# Mutations in a nanobody against a Spirochaetales nucleotidyltransferase

Target, a nucleotidyltransferase from Spirochaetales (possibly one domain of it): MAREYVNQRILSAAATKIRARYDSAQIILFGSTARGTDIPGSDIDLCVVIENPSERLLDISRVLRKDLHPILSGPLDLLVYDKNTFEDRSAFPLTMEAEIAEQGVRL

Starting nanobody (numbered sequentially, as is the target): QVQLQESGGGLVQAGGSLRLSCAASGTLENFLSMGWYRQAPGKEREFVAAINRKGDTEYADSVKGRFTISRDNAKNTVYLQMNSLKPEDTAVYYCAVKMRTSDSFSFSKYWGQGTQVTVSS

Backbone model:
Amino acid sequence: MAREYVNQRILSAAATKIRARYDSAQIILFGSTARGTDIPGSDIDLCVVIENPSERLLDISRVLRKDLHPILSGPLDLLVYDKNTFEDRSAFPLTMEAEIAEQGVRL
Amino acid sequence: QVQLQESGGGLVQAGGSLRLSCAASGTLENFLSMGWYRQAPGKEREFVAAINRKGDTEYADSVKGRFTISRDNAKNTVYLQMNSLKPEDTAVYYCAVKMRTSDSFSFSKYWGQGTQVTVSS
Repeated sequence: MAREYVNQRILSAAATKIRARYDSAQIILFGSTARGTDIPGSDIDLCVVIENPSERLLDISRVLRKDLHPILSGPLDLLVYDKNTFEDRSAFPLTMEAEIAEQGVRL
Repeated sequence: QVQLQESGGGLVQAGGSLRLSCAASGTLENFLSMGWYRQAPGKEREFVAAINRKGDTEYADSVKGRFTISRDNAKNTVYLQMNSLKPEDTAVYYCAVKMRTSDSFSFSKYWGQGTQVTVSS
């Protein structure tokens, strides 16, 4: 009941679009949607982890936001990391990265 | 496989000090962090302190400034120096290791058996 707003087709389309640019990206849904506590109007929270990115992460984030805008019908919270930074931060339990790694849903 | 053995617990008066040790056996090549959690009777297990491969540390607010985590350069033992102990620090202290399980971002957490710390007034 509380998870009826999760649209697997939209999430799958978003993951496909991201991987069209970054084919080995790890894509993790987090936040209320991943916990099943989302409501209509909730943000879609995506974490994208890229091994050895060749571009600045801010530039990657801008490109992905443009690609995803026509696919996602609600607000997008997008976090982009290189793999080493994500692992270093997620090693500590009091970080947002650790929460994403423990409670997130892989797409 | 990783196995963890805690030691150094005991009974101490408030204001006193204890040093906990955690000896790890097995392969630690893929560890992300080593650390300490504690559980008082009737409470949930809570984070105390952790140290990563680079030597960076994180502490729970309740112990910051009083506890210090460190790691042996031989890489198999982590220590928790506990100073200015208070009765509310009374708990079973558990060593934990967070390990990367593969080339993915998945991980496993391994726990020790625990060591009792009791702080009396």

All structures and binding changes described here were predicted by computation, and none was measured.

## T57H

This mutation replaced Thr57 in CDR2 of the starting nanobody, which had no reliable placement on the target and so no contacts to assign. The change was predicted to be neutral. His57 only grazed the target's Phe92, probably too lightly to matter, and the starting design remained the current lead.

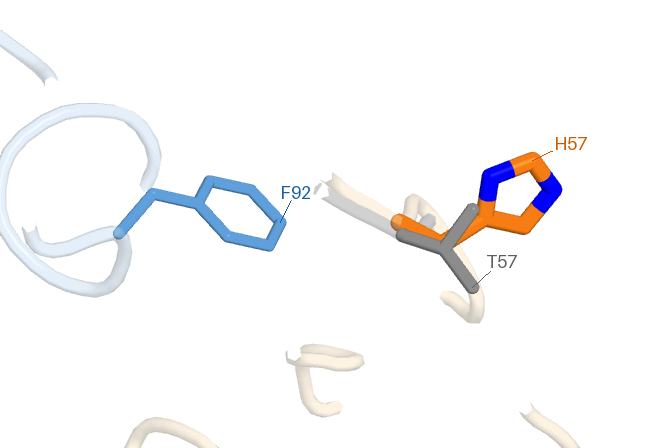
Close-up of T57H near the target's Phe92, with the old side chain in gray, the new one in orange and target residues in blue. The close-ups each come from a single predicted structure, whose polar contacts are dashed; the description keeps to bonds found in a majority of the models.

## S33D + D103G

Ser33 in CDR1 became aspartate and Asp103 in CDR3 became glycine, neither having a known partner on the target. This mutant was a poorer predicted binder than the current lead. It also lacked a dependable binding mode, so contacts could not explain the decline.

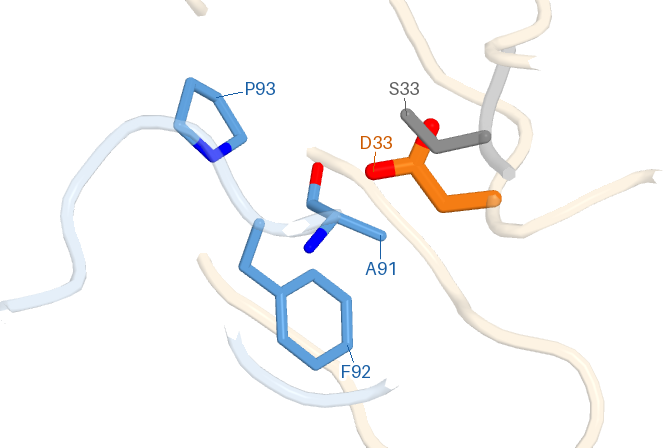
Close-up of S33D with the target's Ala91, Phe92 and Pro93.

## S33Y + Y59I

Ser33 was next enlarged to tyrosine, while Tyr59 in CDR2 became isoleucine. The contacts of both original residues were still undefined. The pair was predicted to be deleterious. The nanobody's position stayed uncertain, leaving no structural basis for blaming either mutation.

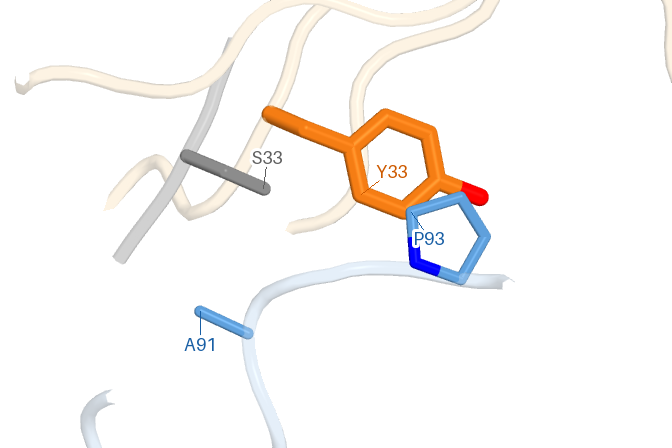
Close-up of S33Y with the target's Ala91 and Pro93.

## K98L + F105R

In CDR3, Lys98 lost its charge to leucine and Phe105 gained one as arginine. Neither original side chain could yet be placed against the target. The result was a poorer predicted binder, again with no trustworthy complex to show why.

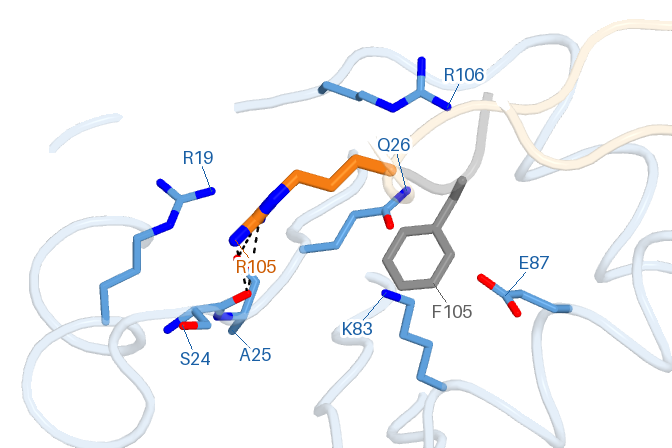
Close-up of F105R with target residues including Gln26, Lys83, Glu87 and Arg106.

## S104P

Ser104 in CDR3, likewise without an assigned contact, was changed to proline. The mutation was predicted to be strongly beneficial, and this mutant became the current lead.

The nanobody now adopted a well-defined position, with Pro104 resting against the target's strand residues Gln26 and Val49. Proline restricts the backbone and offers a nonpolar ring. It may therefore have both filled this spot and held CDR3 in a shape that presented the neighbouring Phe105 to the target.

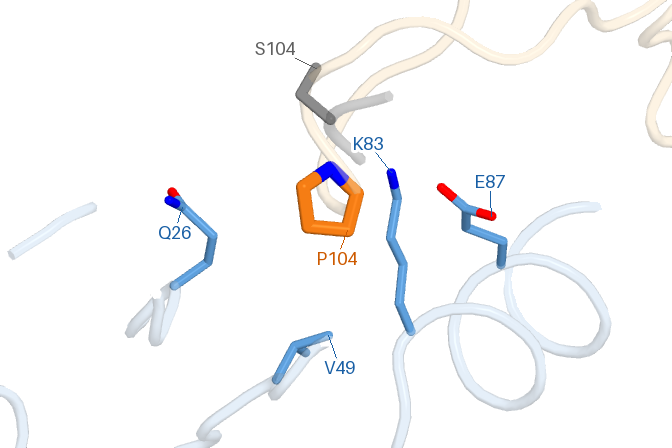
Close-up of S104P with the target's Gln26, Val49, Lys83 and Glu87, the old binder superimposed on the new pose.

## S33G + Y59E

In the current lead, Ser33 lay against the target's Ala91 and hydrogen-bonded to its backbone, while Tyr59 just brushed the target's Leu94. Changing them to glycine and glutamate was predicted to be deleterious.

Gly33 kept no stable contact, and Glu59 remained marginal at Leu94. The nanobody's Leu32 also left Ala91, and a new salt bridge from its Arg53 to the target's Asp88 did not make up the difference. The weakened hold on Ala91 was the likelier cause, although the mutations were not separated.

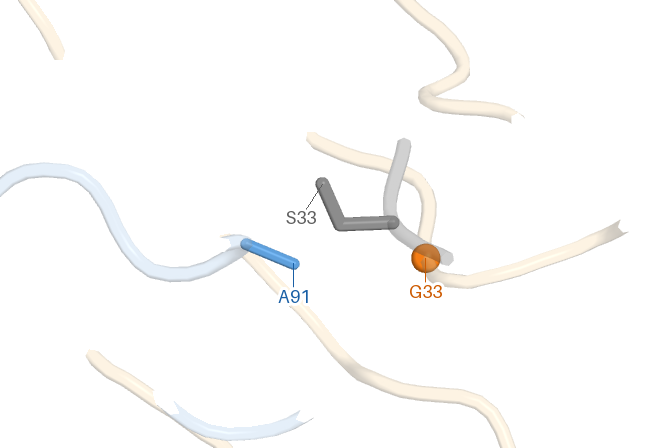
Close-up of S33G with the target's Ala91.

## K98Q + F105V

Lys98 became glutamine and Phe105 became valine. Lys98 had packed against the target's Ala91 and hydrogen-bonded to its backbone. Phe105 had occupied a largely hydrophobic site formed by the target's Gln26, Ile27, Ile28, Val49, Phe86, Ala101 and Arg106.

This mutant was a much poorer predicted binder and no longer docked in a defined way. Valine was probably too small to fill the site in place of an aromatic ring, though the loss of Lys98 may have contributed too.

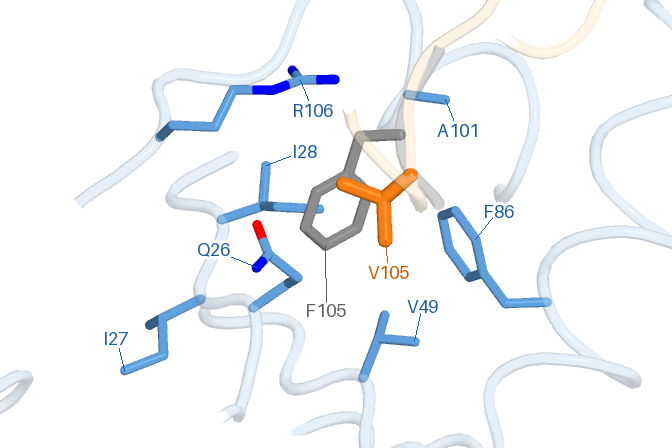
Close-up of F105V with the target's Gln26, Ile27, Ile28, Val49, Phe86, Ala101 and Arg106.

## Y59V + K98R

Valine replaced Tyr59, which lightly touched the target's Leu94, and arginine replaced Lys98, which bonded to the backbone of the target's Ala91. Together they were predicted to be deleterious.

Val59 had no lasting contact. Arg98 packed against Ala91 and Pro93, but its hydrogen bond moved to the backbone of Ser90. Keeping the positive charge may not have been enough if this spot needed lysine's particular reach, but the change at position 59 could also have been responsible.

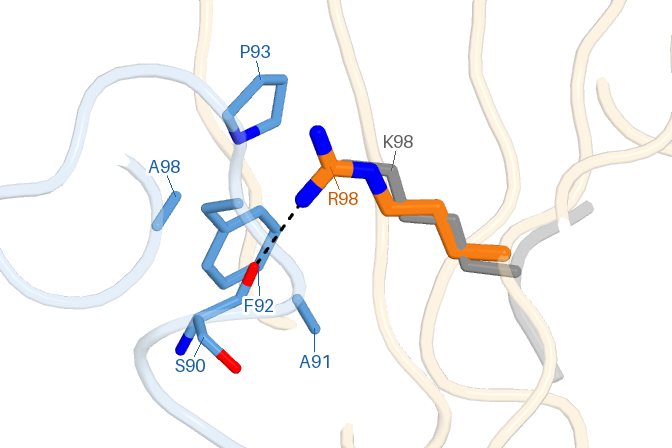
Close-up of K98R with target residues including Ser90, Ala91, Phe92 and Pro93.

## A50L + T57I

These CDR2 mutations added hydrophobic bulk around the target's Phe92, which Ala50 packed against and Thr57 only skimmed. The double mutant was a poorer predicted binder.

Leu50 reached Pro93 as well as Phe92, while Ile57 stayed peripheral. The nanobody's Arg53 and Lys54 picked up contacts with the target's Asp88, but Glu58 lost its hydrogen bond to the Leu94 backbone and Leu32 came away from Ala91. The extra bulk seems to have shifted the nanobody out of its earlier fit.

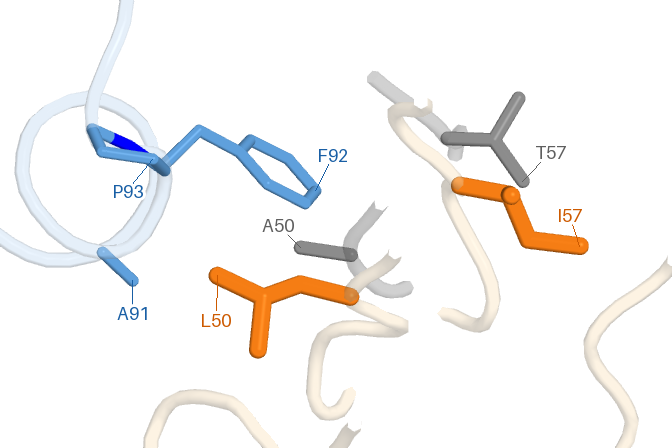
Close-up of A50L + T57I with the target's Ala91, Phe92 and Pro93.

## T101H

Thr101 in CDR3, in slight contact with the target's helix residue Glu87, was exchanged for histidine. The prediction was deleterious. His101 engaged Glu87 no more closely, and the nanobody's Leu32 lost its packing against Ala91. A larger side chain may have disturbed the neighbouring loops, though the contacts gave little direct explanation.

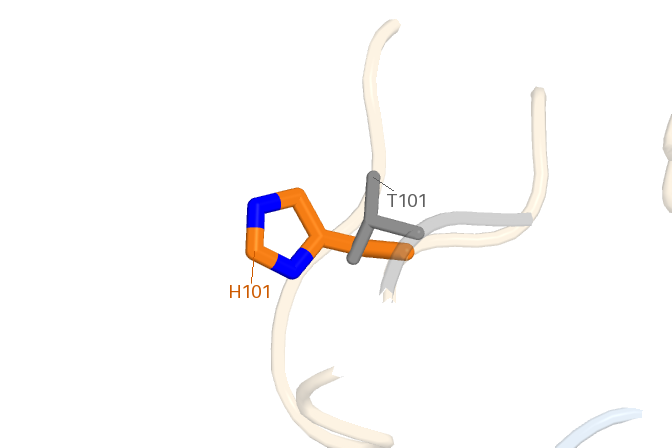
Close-up of T101H, with no target residue near enough to be drawn.

## E58R

This mutation reversed the charge of Glu58 in CDR2, which packed against the target's Phe92 and Leu94 and hydrogen-bonded to the Leu94 backbone. It was predicted to be strongly deleterious.

Arg58 retained Phe92 but lost both interactions with Leu94. A carboxylate can accept a hydrogen bond from a backbone NH, whereas an arginine side chain only donates. That difference plausibly cost the nanobody an important attachment to this target loop.

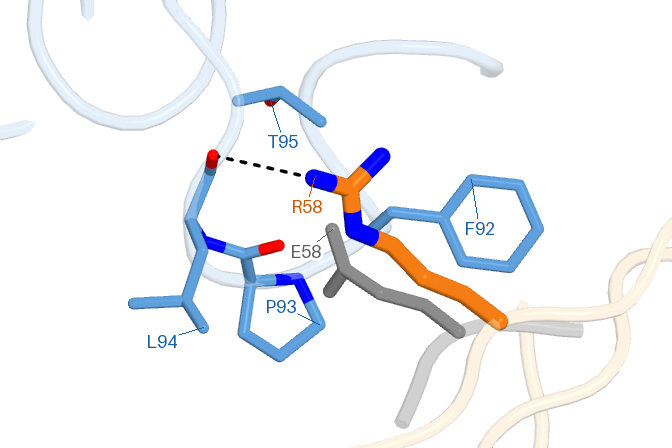
Close-up of E58R with the target's Phe92, Pro93, Leu94 and Thr95.

## D56E

Asp56 in CDR2, lying against the target's Phe92, was lengthened to glutamate. Predicted binding was essentially unchanged, and the S104P mutant stayed the current lead. Glu56 made the same contact with the same charge, suggesting that the exact length mattered little here.

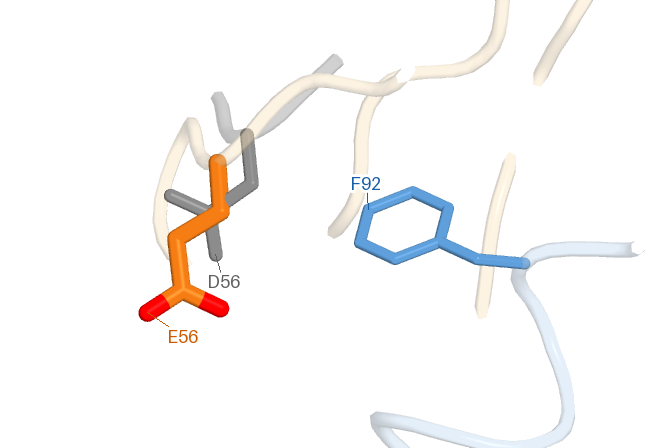
Close-up of D56E with the target's Phe92.

## N30G + L32K

In CDR1, glycine replaced Asn30, which had no persistent contact, and lysine replaced Leu32, which packed against the target's Glu87 and Ala91. This mutant was a better predicted binder and took over as the current lead.

Lys32 formed salt bridges with Glu87 and Asp88, packed against both, and hydrogen-bonded to Asn84. The nanobody's Phe107 also settled against Glu87. A long, positive side chain appears well suited to this acidic face of the helix. Gly30 still made no steady contact, but an effect on loop shape could not be excluded.

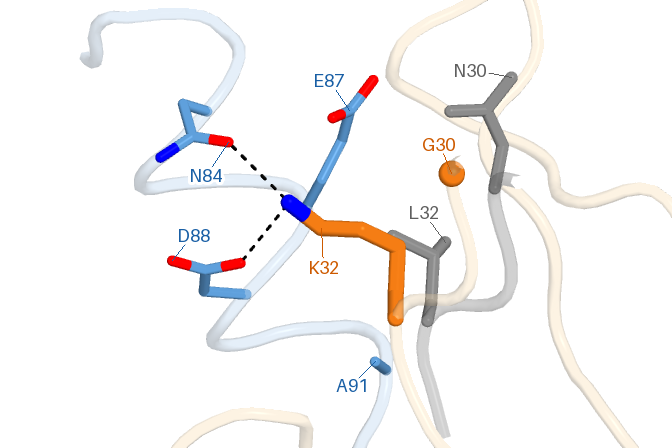
Close-up of N30G + L32K with the target's Asn84, Glu87, Asp88 and Ala91.

## A50G + F105L

Ala50, packed against the target's Phe92, was trimmed to glycine. Phe105, seated among the target's Ile28, Val49, Phe86 and their neighbours, became leucine. The combination was predicted to be strongly deleterious.

The complex lost its defined arrangement. As with valine earlier, an aliphatic side chain may have been unable to stand in for the ring of Phe105. Both replacements came with a second mutation, however, and here the missing methyl group beside Phe92 could also have mattered.

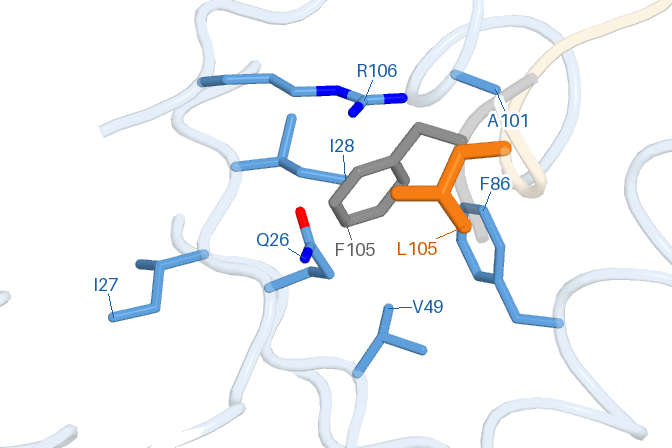
Close-up of F105L with the target's Gln26, Ile27, Ile28, Val49, Phe86, Ala101 and Arg106.

## R100K + T101K

Arg100 and Thr101 in CDR3 both became lysine. In the current lead, Arg100 formed a salt bridge with the target's Glu87 and a hydrogen bond with Asn84, while the Thr101 backbone hydrogen-bonded to the target's Lys83. A much poorer predicted binder resulted.

Both lysines made only glancing contacts, and the nanobody's Lys32 lost its bond to Asn84 as well. The polar network along the helix had loosened. Lys101 may have been unwelcome beside the positive Lys83, or simply too large, as histidine may have been.

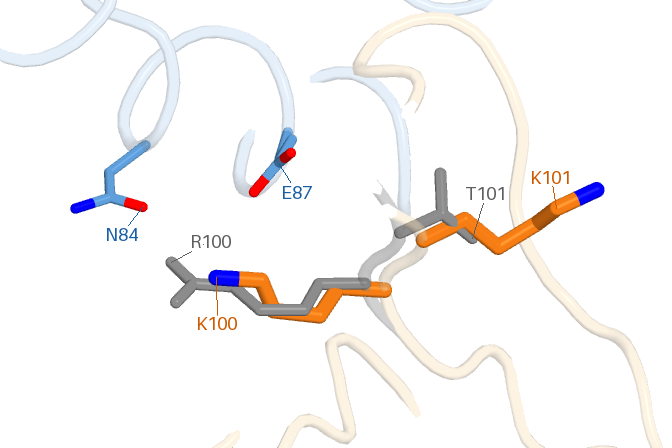
Close-up of R100K + T101K with the target's Asn84 and Glu87.

## G30N + D103R

Gly30, which had no stable target contact, reverted to asparagine. Asp103, which formed a salt bridge with the target's Arg106, became arginine. The two were predicted to be strongly deleterious together.

Asn30 stayed out of steady contact, while Arg103 put a positive charge beside Arg106. The nanobody's Pro104 and Phe105 found extra contacts, but Lys32 lost its Asn84 bond and Asp88 packing, and Lys98 lost its bond to Ala91. Repulsion in place of attraction was the likeliest cause, although the reversion was not tested alone.

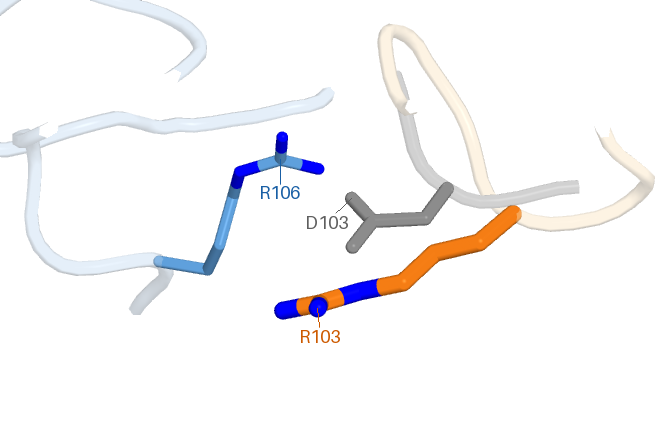
Close-up of D103R with the target's Arg106, the old binder superimposed on the new pose.

## S33T + R100K

Threonine replaced Ser33, which packed against the target's Ala91 and bonded to its backbone. Lysine replaced Arg100, the partner of the target's Asn84 and Glu87. The pair was predicted to be beneficial, making this mutant the current lead.

Thr33 preserved the hydrogen bond and extended its packing to Phe92, presumably through the added methyl group. Lys100 only grazed Glu87, and Lys32 lost its packing against Asp88 while keeping the salt bridge. The contacts pointed to Thr33 as the source of the gain, without isolating it. Since Lys100 was tolerated here, the earlier R100K + T101K decline more probably arose from Lys101 or from the adjacent lysines together.

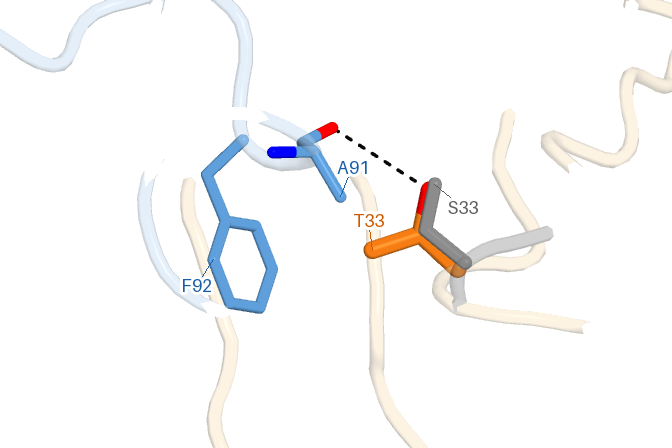
Close-up of S33T with the target's Ala91 and Phe92.

## N30G + L32K + S33T + R100K + S104P

The best design carried these mutations. It was a much better predicted binder than the starting nanobody and had a confidently modelled interface.

Final sequence: QVQLQESGGGLVQAGGSLRLSCAASGTLEGFKTMGWYRQAPGKEREFVAAINRKGDTEYADSVKGRFTISRDNAKNTVYLQMNSLKPEDTAVYYCAVKMKTSDPFSFSKYWGQGTQVTVSS

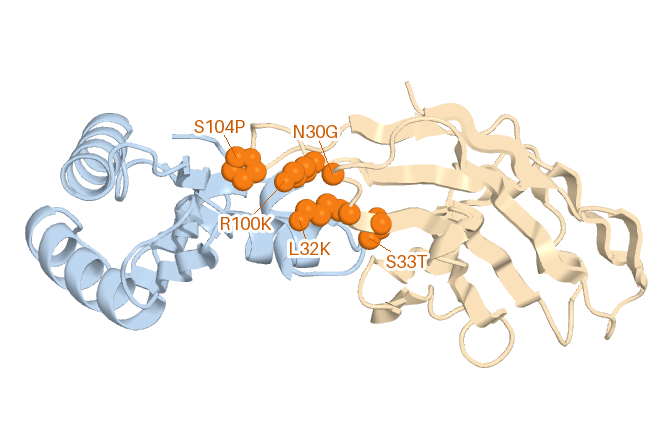
The whole final complex, with the target in pale blue, the nanobody in pale orange and side chains that differ from the start as orange spheres.

## What the predictions favored

In CDR3, the predictions favored a rigid Pro104 followed by an aromatic Phe105, filling the hydrophobic site around the target's Ile28, Val49 and Phe86. An acidic Asp103 complemented the target's Arg106. Along the target's helix, a positive Lys32 matched Glu87 and Asp88, with Phe107 packing nearby and a compact Thr101 bonding to Lys83 through its backbone.

The target's stretch from Ala91 to Leu94 called for backbone hydrogen bonds and close packing. The nanobody's Thr33 and Lys98 bonded to Ala91, and Glu58 bonded to Leu94. Ala50, Asn52 and Asp56 surrounded the target's Phe92, while framework Phe47 covered Pro93 and Leu94.

The predictions argued against arginine at nanobody position 58 and larger residues at 101. With less certainty, because the mutations came in pairs, they also disfavored a positive charge at 103, non-aromatic residues at 105, replacing Lys98 or Tyr59, resizing Ala50, and anything but a small hydroxyl-bearing side chain at 33.